Designing a minibinder against a HotDog ACOT-type domain

The target was a HotDog ACOT-type domain-containing protein from the PVC group: MKTYGHHIIVRQEHLNQYGYLFGGHVLSVIDGLAYIASVRTFPGRNFVTRAIEHAEFMAPARLGDLIEFQFGVERVGITSVVVRVKMFVRCGSCKGTGNLSFDGKIVMVCVDAEGCPVPVERRPAK

The starting design was a 70-residue minibinder: HHLELRVSVRTKNPADVPSIAGAARRILRRNIVDRRGVDEENLPIDVEIFRKRDEDGDISLRLRFVRRPH

Backbone model:
């Protein structure tokens, strides 16, 4: 499985009233990363998000924290892929990978222009 | 023609609940727009929300978003 990395810094506009990064913002980033992993694995295909499963938010992130996402396609079905995403949080000046703060699976479905599921791999020509 | 998004999330922070629900709704609407290339933000979306708190204080949130046909 190919694993990708992506880093962001926690910014003021993404904090809740307690000064923690909104879980919804994390999901929005993760949705984009799952799409990226899918299209890099199957170029020329289009995907939509079917489900976010087994997702757990484990630790908060605060202003100025460095966030590292590690993500990749974990499983390939006929019309779908499962992308695993882990998120690690550390203060921006700290060393190391940081604390695991999110872990979840995103099911992406390969679709045609009408939104109908199609195989992720090219079918034999007629 | 049904579009469906299922979200199952566990969190310790109740402030995450409305933000997660909002993000899930936006993901479903973007699936519609990306698939069709048409802005359908006003389409009716049925939402089923299942929320409970366990003995450790963790919040389990299950959301099912379904676009009903016209």
């Amino acid at each position: 499985m190919k694993t990708y990395g992506h880093h962001i810094i926690v910014r003021q506009e993404h904090l809740n009233q307690y000064g923690y990064l909104f879980g919804g913002h994390v999901l929005s980033v993760i949705d984009g990363l799952a799409y990226i992993a899918s299209v890099r694995t199957f170029p020329g295909r289009n995907f939509v998000t079917r489900a976010i499963e087994h997702a757990e938010f484990m630790a908060p992130a605060r202003l100025g924290d460095l966030i590292e996402f590690q993500f990749g396609v974990e499983r390939v079905g006929i019309t779908s892929v499962v992308v695993r995403v882990k998120m690690f949080v550390r203060c921006g000046s700290c060393k190391g990978t940081g604390n695991l703060s999110f872990d979840g699976k995103i099911v992406m479905v390969c679709v045609d222009a009408e939104g109908c599921p199609v195989p992720v791999e090219r079918r034999p020509a007629k | 023609h049904h579009l469906e998004l299922r979200v199952s999330v566990r969190t310790k922070n109740p402030a995450d609940v409305p933000s997660i629900a909002g993000a899930a709704r936006r993901i479903l609407r973007r699936n519609i727009v990306d698939r069709r290339g048409v802005d359908e933000e006003n389409l009716p979306i049925d939402v089923e929300i299942f929320r409970k708190r366990d003995e450790d204080g963790d919040i389990s949130l299950r959301l099912r978003f379904v676009r009903r046909p016209h």

The binder's first strand paired, through backbone hydrogen bonds, with the target strand running from Arg50 to Phe57. Beside it, the binder's helix lay across target Gly23, Gly24, Leu27 and Asp31 and reached the loop carrying Glu114 and Gly115. All structures and effects on binding were computed, reflecting a prediction model's assessment of the interface, and none was measured.

The first variant put isoleucine in place of Leu5, which rested against target Thr49 and Arg50, and glycine in place of Ala15, which touched target Tyr18. Predicted affinity decreased. Ile5 only grazed its partners, Gly15 had no stable contact, and binder Ile20 lost target Phe57. Looser packing or a more flexible helix could have been responsible.

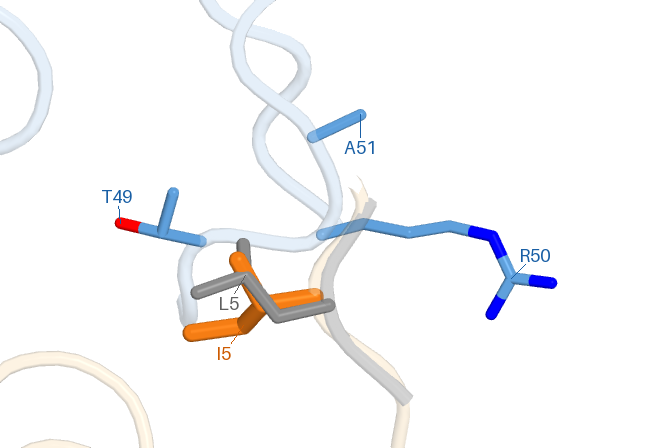
Isoleucine (orange) in place of Leu5 (gray), with target Thr49, Arg50 and Ala51 (blue). Here and below, any dashes link polar atoms that lie close in one sampled model; the text counts only contacts that most of the models share.

Phenylalanine in place of Ser19 was combined with methionine in place of Asn31. The original residues touched target Phe22 and Val48 and hydrogen-bonded to the backbone of Gly24 and Thr49, respectively. The predicted loss was large, and the binder could not be placed reliably. Neither new side chain could supply those hydrogen bonds, a plausible cause.

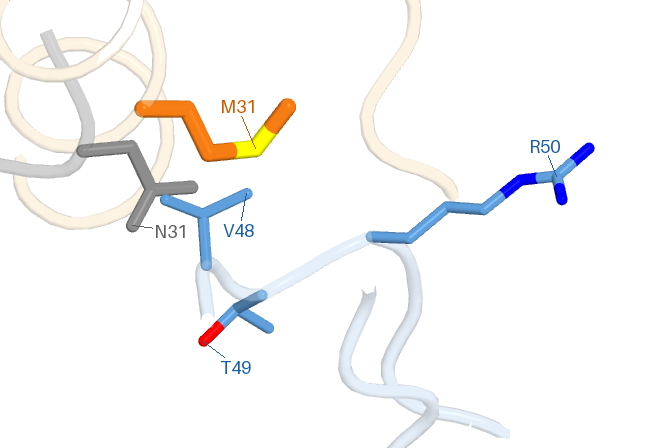
Methionine in place of Asn31, with target Val48, Thr49 and Arg50.

Isoleucine was tried in place of Val9, which lay against target Ala55 and Phe57. Predicted affinity was essentially unchanged. Ile9 also reached target Leu27 and Ile52, and binder Arg35 gained contacts, but binder Ser8 lost its backbone bond to target Ala55. These effects may have cancelled, and valine stayed.

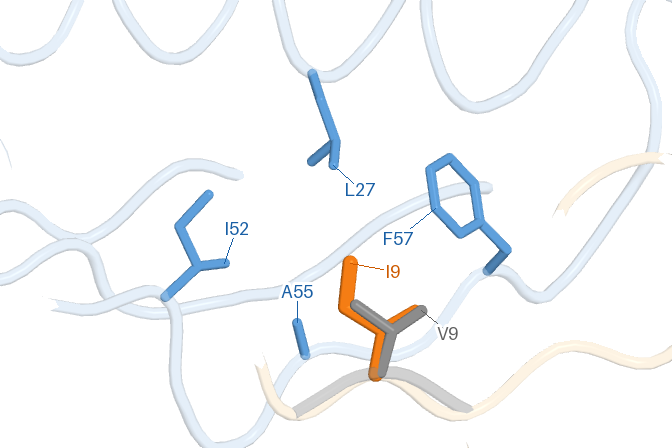
Isoleucine in place of Val9, with target Leu27, Ile52, Ala55 and Phe57.

The next variant had lysine in place of Ile27, which touched target Asp31 and Thr49, and methionine in place of Arg30, which formed a salt bridge with that aspartate. The pair was computed to be unfavorable. Lys27 took over the bridge but lost the threonine, while Met30 found no lasting partner. Moving the charge apparently did not make up for the original arrangement.

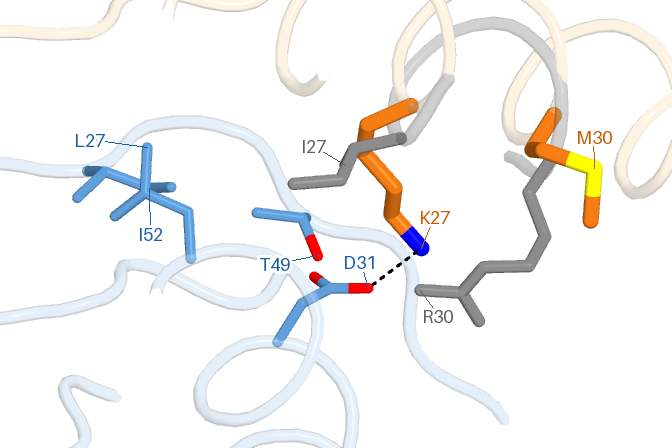
Lysine and methionine in place of Ile27 and Arg30, with target Asp31 and Thr49.

Tryptophan in place of Ser19, the neighbor of target Phe22 and Gly24, was then tested alone. It brought a predicted loss. Trp19 still touched Phe22 but lacked the hydrogen bond to Gly24, and binder Ile20 lost target Gly23. A bulky ring probably kept the helix from closely approaching these glycines.

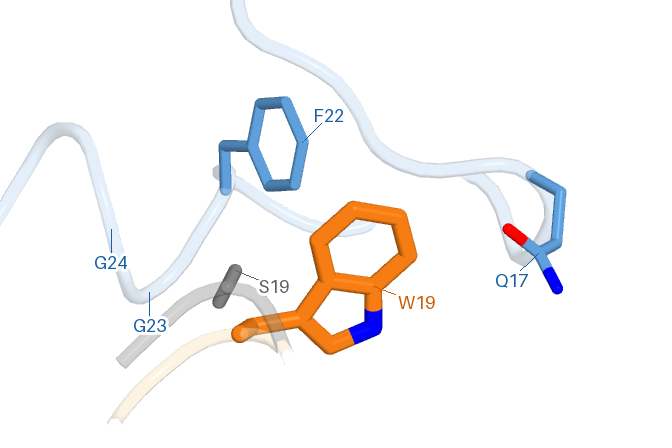
Tryptophan in place of Ser19, with target Phe22, Gly23 and Gly24.

Tryptophan in place of Leu5 accompanied lysine in place of Ile27, altering two residues that shared target Thr49. Predicted affinity decreased sharply, leaving no dependable binding geometry. Crowding by the ring or partial burial of the charge might explain this, but the two were not separated.

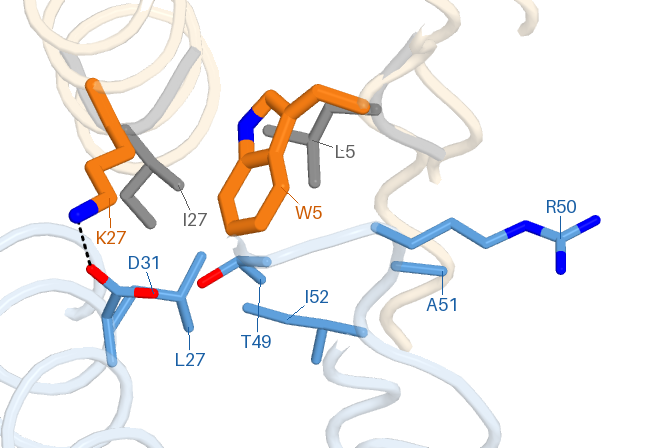
Tryptophan and lysine in place of Leu5 and Ile27, with target Asp31, Thr49 and Arg50.

Lysine went in place of Arg6, whose side chain touched target Ala51, formed a salt bridge with Glu53 and sat near the like charge of Arg50. The change was computed to be neutral and was not kept. Lys6 retained only the backbone bonds to target Arg50 and Ile52, suggesting that arginine's attractions and repulsion added up to little.

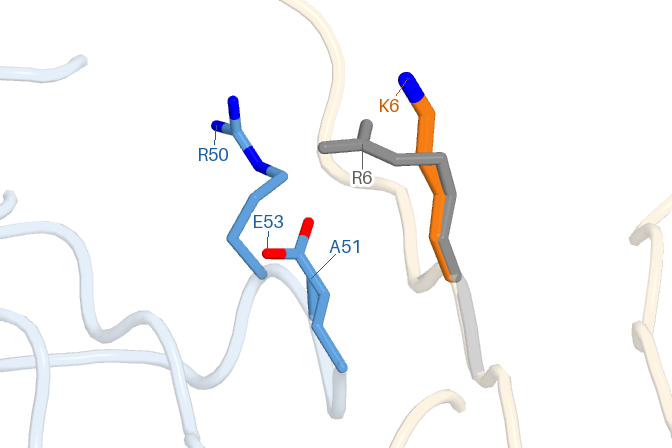
Lysine in place of Arg6, with target Arg50, Ala51 and Glu53.

Another variant put isoleucine in place of Val7, which contacted target Ile52, and phenylalanine in place of Ile27, beside target Asp31 and Thr49. A large predicted loss followed, and the binder's position became uncertain. Both changes added hydrophobic bulk, so a shortage of room was a possible cause.

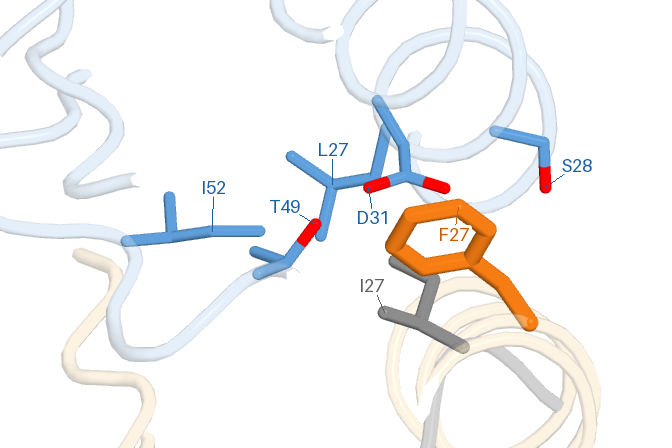
Phenylalanine in place of Ile27, overlaid on the earlier design's pose, with target Leu27, Asp31 and Thr49.

Alanine was put in place of Glu55, a binder loop residue with no persistent target contact. Predicted affinity stayed about level. The alanine made no contact either, as expected for a position away from the interface, and it was not adopted.

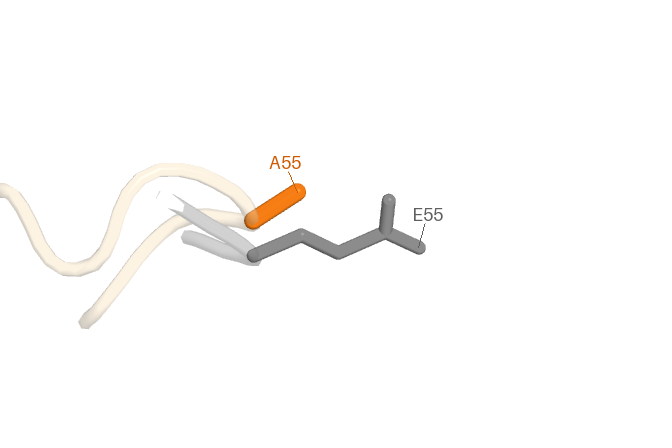
Alanine in place of binder Glu55, with no target residue near enough to draw.

Glutamine in place of Arg35 altered a residue that leaned on target Glu114 and Gly115. There was no clear predicted gain or loss. Gln35 touched only Gly115, implying that the glutamate contact was dispensable. The starting sequence remained the best design so far.

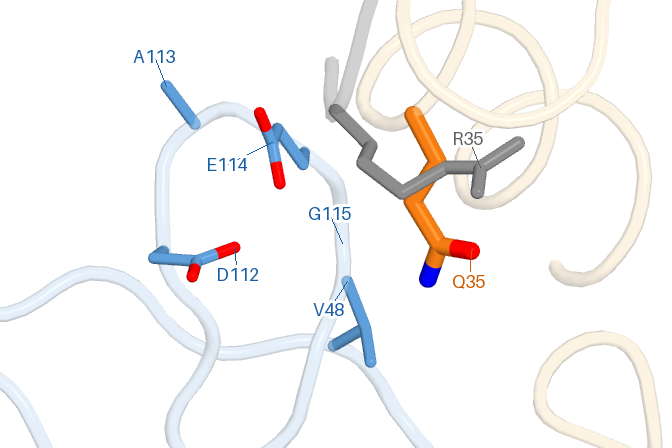
Glutamine in place of Arg35, with target Val48, Glu114 and Gly115.

Phenylalanine in place of Arg10, which lay along target Glu56, came with glutamine in place of Arg26, which brushed target Ser28. Together they were computed to be unfavorable. Phe10 preserved the strand pairing and the Glu56 contact, but Gln26 had no stable partner and binder Thr11 lost target Phe57. Removing a positive charge beside the glutamate may have contributed.

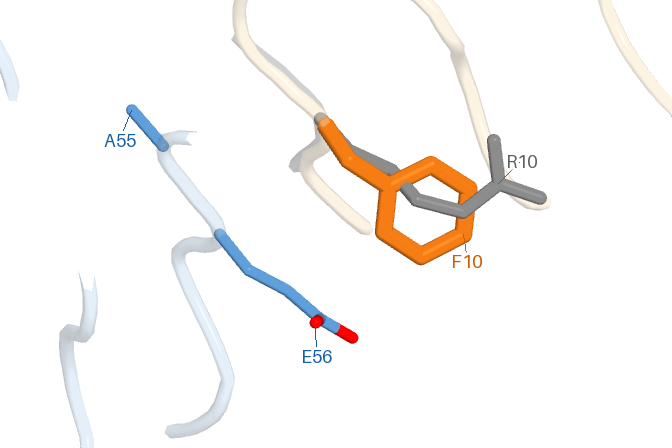
Phenylalanine in place of Arg10, with target Ala55 and Glu56.

Next came valine in place of Arg6, the partner of target Ala51 and Glu53, and glutamine in place of Thr11, which touched target Phe57. Predicted affinity decreased. Val6 kept only its backbone bonds, and Gln11 still met Phe57. Lysine at position 6 had shed the same contacts without penalty, so the contacts did not explain this result.

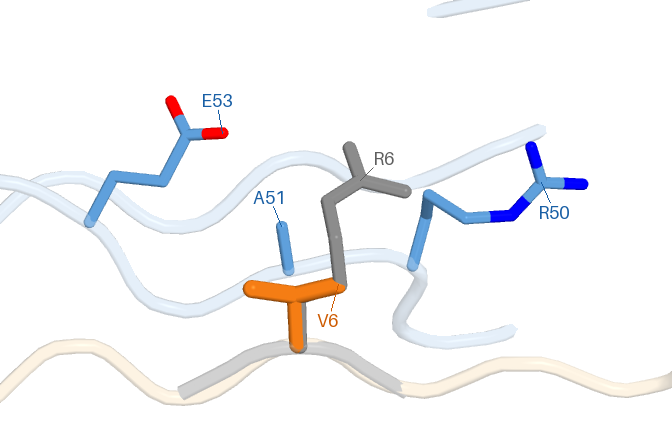
Valine in place of Arg6, with target Arg50, Ala51 and Glu53.

Within the binder's helix, alanine went in place of Ile20, which nestled among target Gly23, Leu27 and Phe57, and proline in place of Ala23, which faced target Gly24. This was computed to be strongly unfavorable, and no trustworthy complex emerged. Alanine could have left a cavity, while proline, lacking a backbone amide hydrogen, could have disrupted the helix.

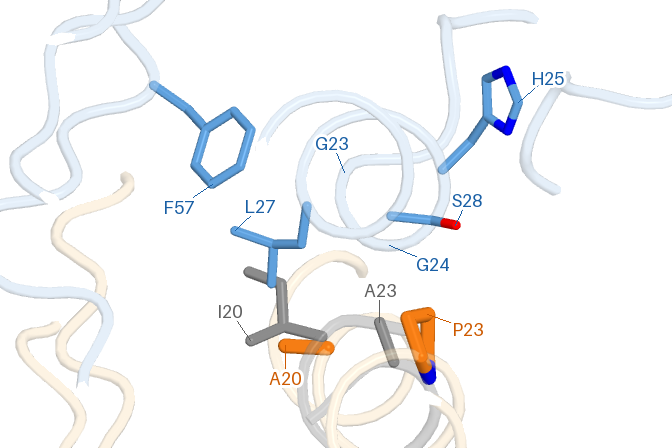
Alanine and proline in place of Ile20 and Ala23, with target Gly23, Gly24, Leu27 and Phe57.

Valine was tried in place of Arg35, the contact for target Glu114 and Gly115. Predicted affinity increased, making this the best design so far. Val35 only skimmed target Val48 and the stretch from Val111 to Gly115, so added contact was no obvious explanation. Since glutamine had been neutral, a compact nonpolar side chain may have mattered more than removal of the charge.

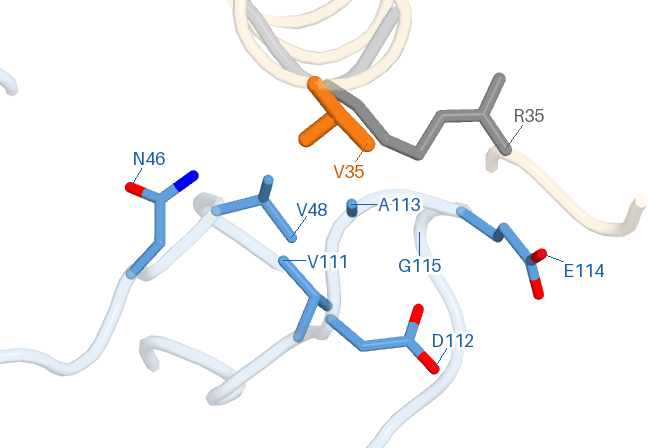
Valine in place of Arg35, with target Val48, Val111, Glu114 and Gly115.

With Val35 retained, threonine went in place of Glu4, which grazed target Thr49 and Arg50, and aspartate in place of Arg6, still bridged to target Glu53. The result was a predicted loss. Thr4 gained hydrogen bonds to target Arg50, whereas Asp6 held only the strand pairing. A negative charge near Glu53 may have outweighed the new bonds, although neither change was tested alone.

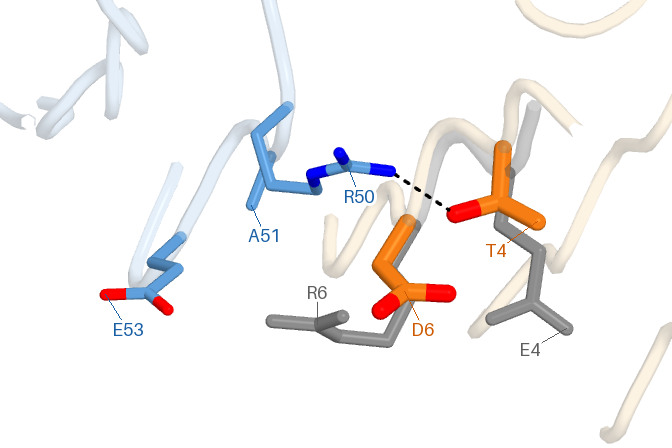
Threonine and aspartate in place of Glu4 and Arg6, with target Arg50, Ala51 and Glu53.

Aspartate in place of Asn13, which lightly touched target Asn16, Tyr18 and Tyr20, was paired with glutamate in place of Arg67, which had no regular contact. The pair gave a predicted gain, and both joined Val35 in the best design so far. Asp13 hydrogen-bonded to target Asn16, binder Leu5 gained target Ala51, and Glu67 stayed unengaged. The new bond was a plausible contributor, but the more negative overall charge could also have helped.

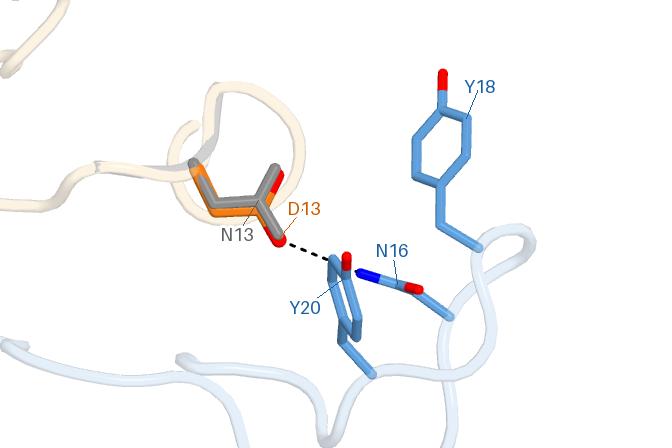
Aspartate in place of Asn13, with target Asn16, Tyr18 and Tyr20.

On that background, threonine went in place of Ser8, whose backbone paired with target Ile52 and Ala55, and isoleucine in place of Val35, now resting on target Gly115. Predicted affinity decreased. Thr8 kept the pairing and Ile35 added contact with target Val48, so the contacts left the decline unexplained.

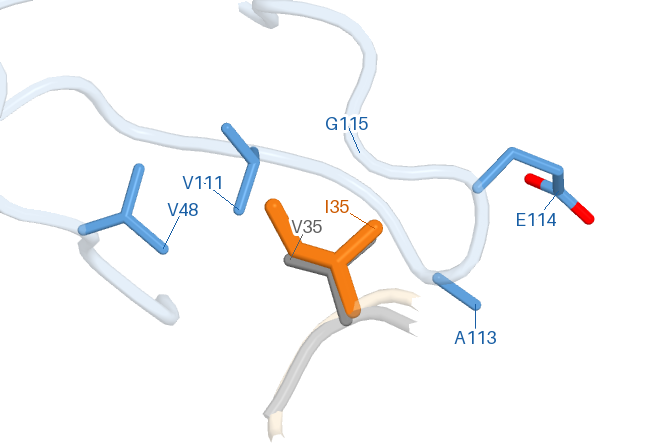
Isoleucine in place of Val35, with target Val48, Val111 and Gly115.

The best design overall carried Asp13, Val35 and Glu67, with a confidently modelled interface and a large predicted gain over the start: HHLELRVSVRTKDPADVPSIAGAARRILRRNIVDVRGVDEENLPIDVEIFRKRDEDGDISLRLRFVERPH

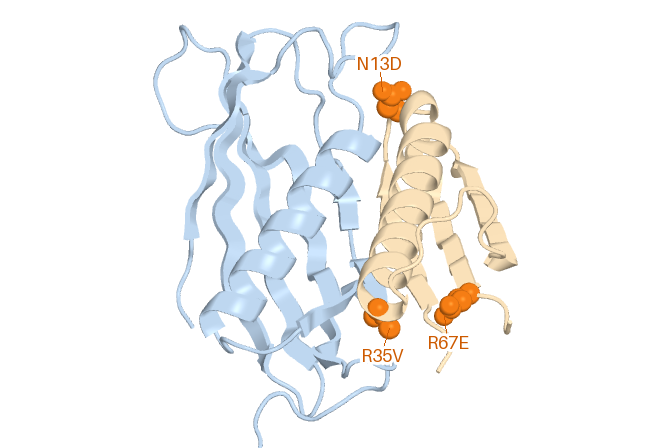
The final complex, with the target pale blue, the binder pale orange and the changed side chains as orange spheres.

Against this target, the predictions favored a binder strand paired through the backbone at positions 6, 8 and 10, with aliphatic side chains of moderate size at 5, 7 and 9. Position 6 accepted arginine or lysine, and Arg10 ended in a salt bridge with target Glu56. On the binder's helix, the favored pattern had small residues at 19 and 23 facing target Gly24, isoleucines at 20 and 27, Arg30 opposite target Asp31, and Asp16, Ser19 and Asn31 bonding to the target's backbone. Valine was favored at 35, as were Asp13 and Glu67 taken together.

The clearest thing to avoid, by these predictions, was bulk at binder position 19. Paired changes also cautioned, less directly, against aromatic rings at 5, 10 or 27, lysine at 27, an acid at 6, a smaller residue at 20, proline within the helix, and loss of the polar contacts at 30 and 31.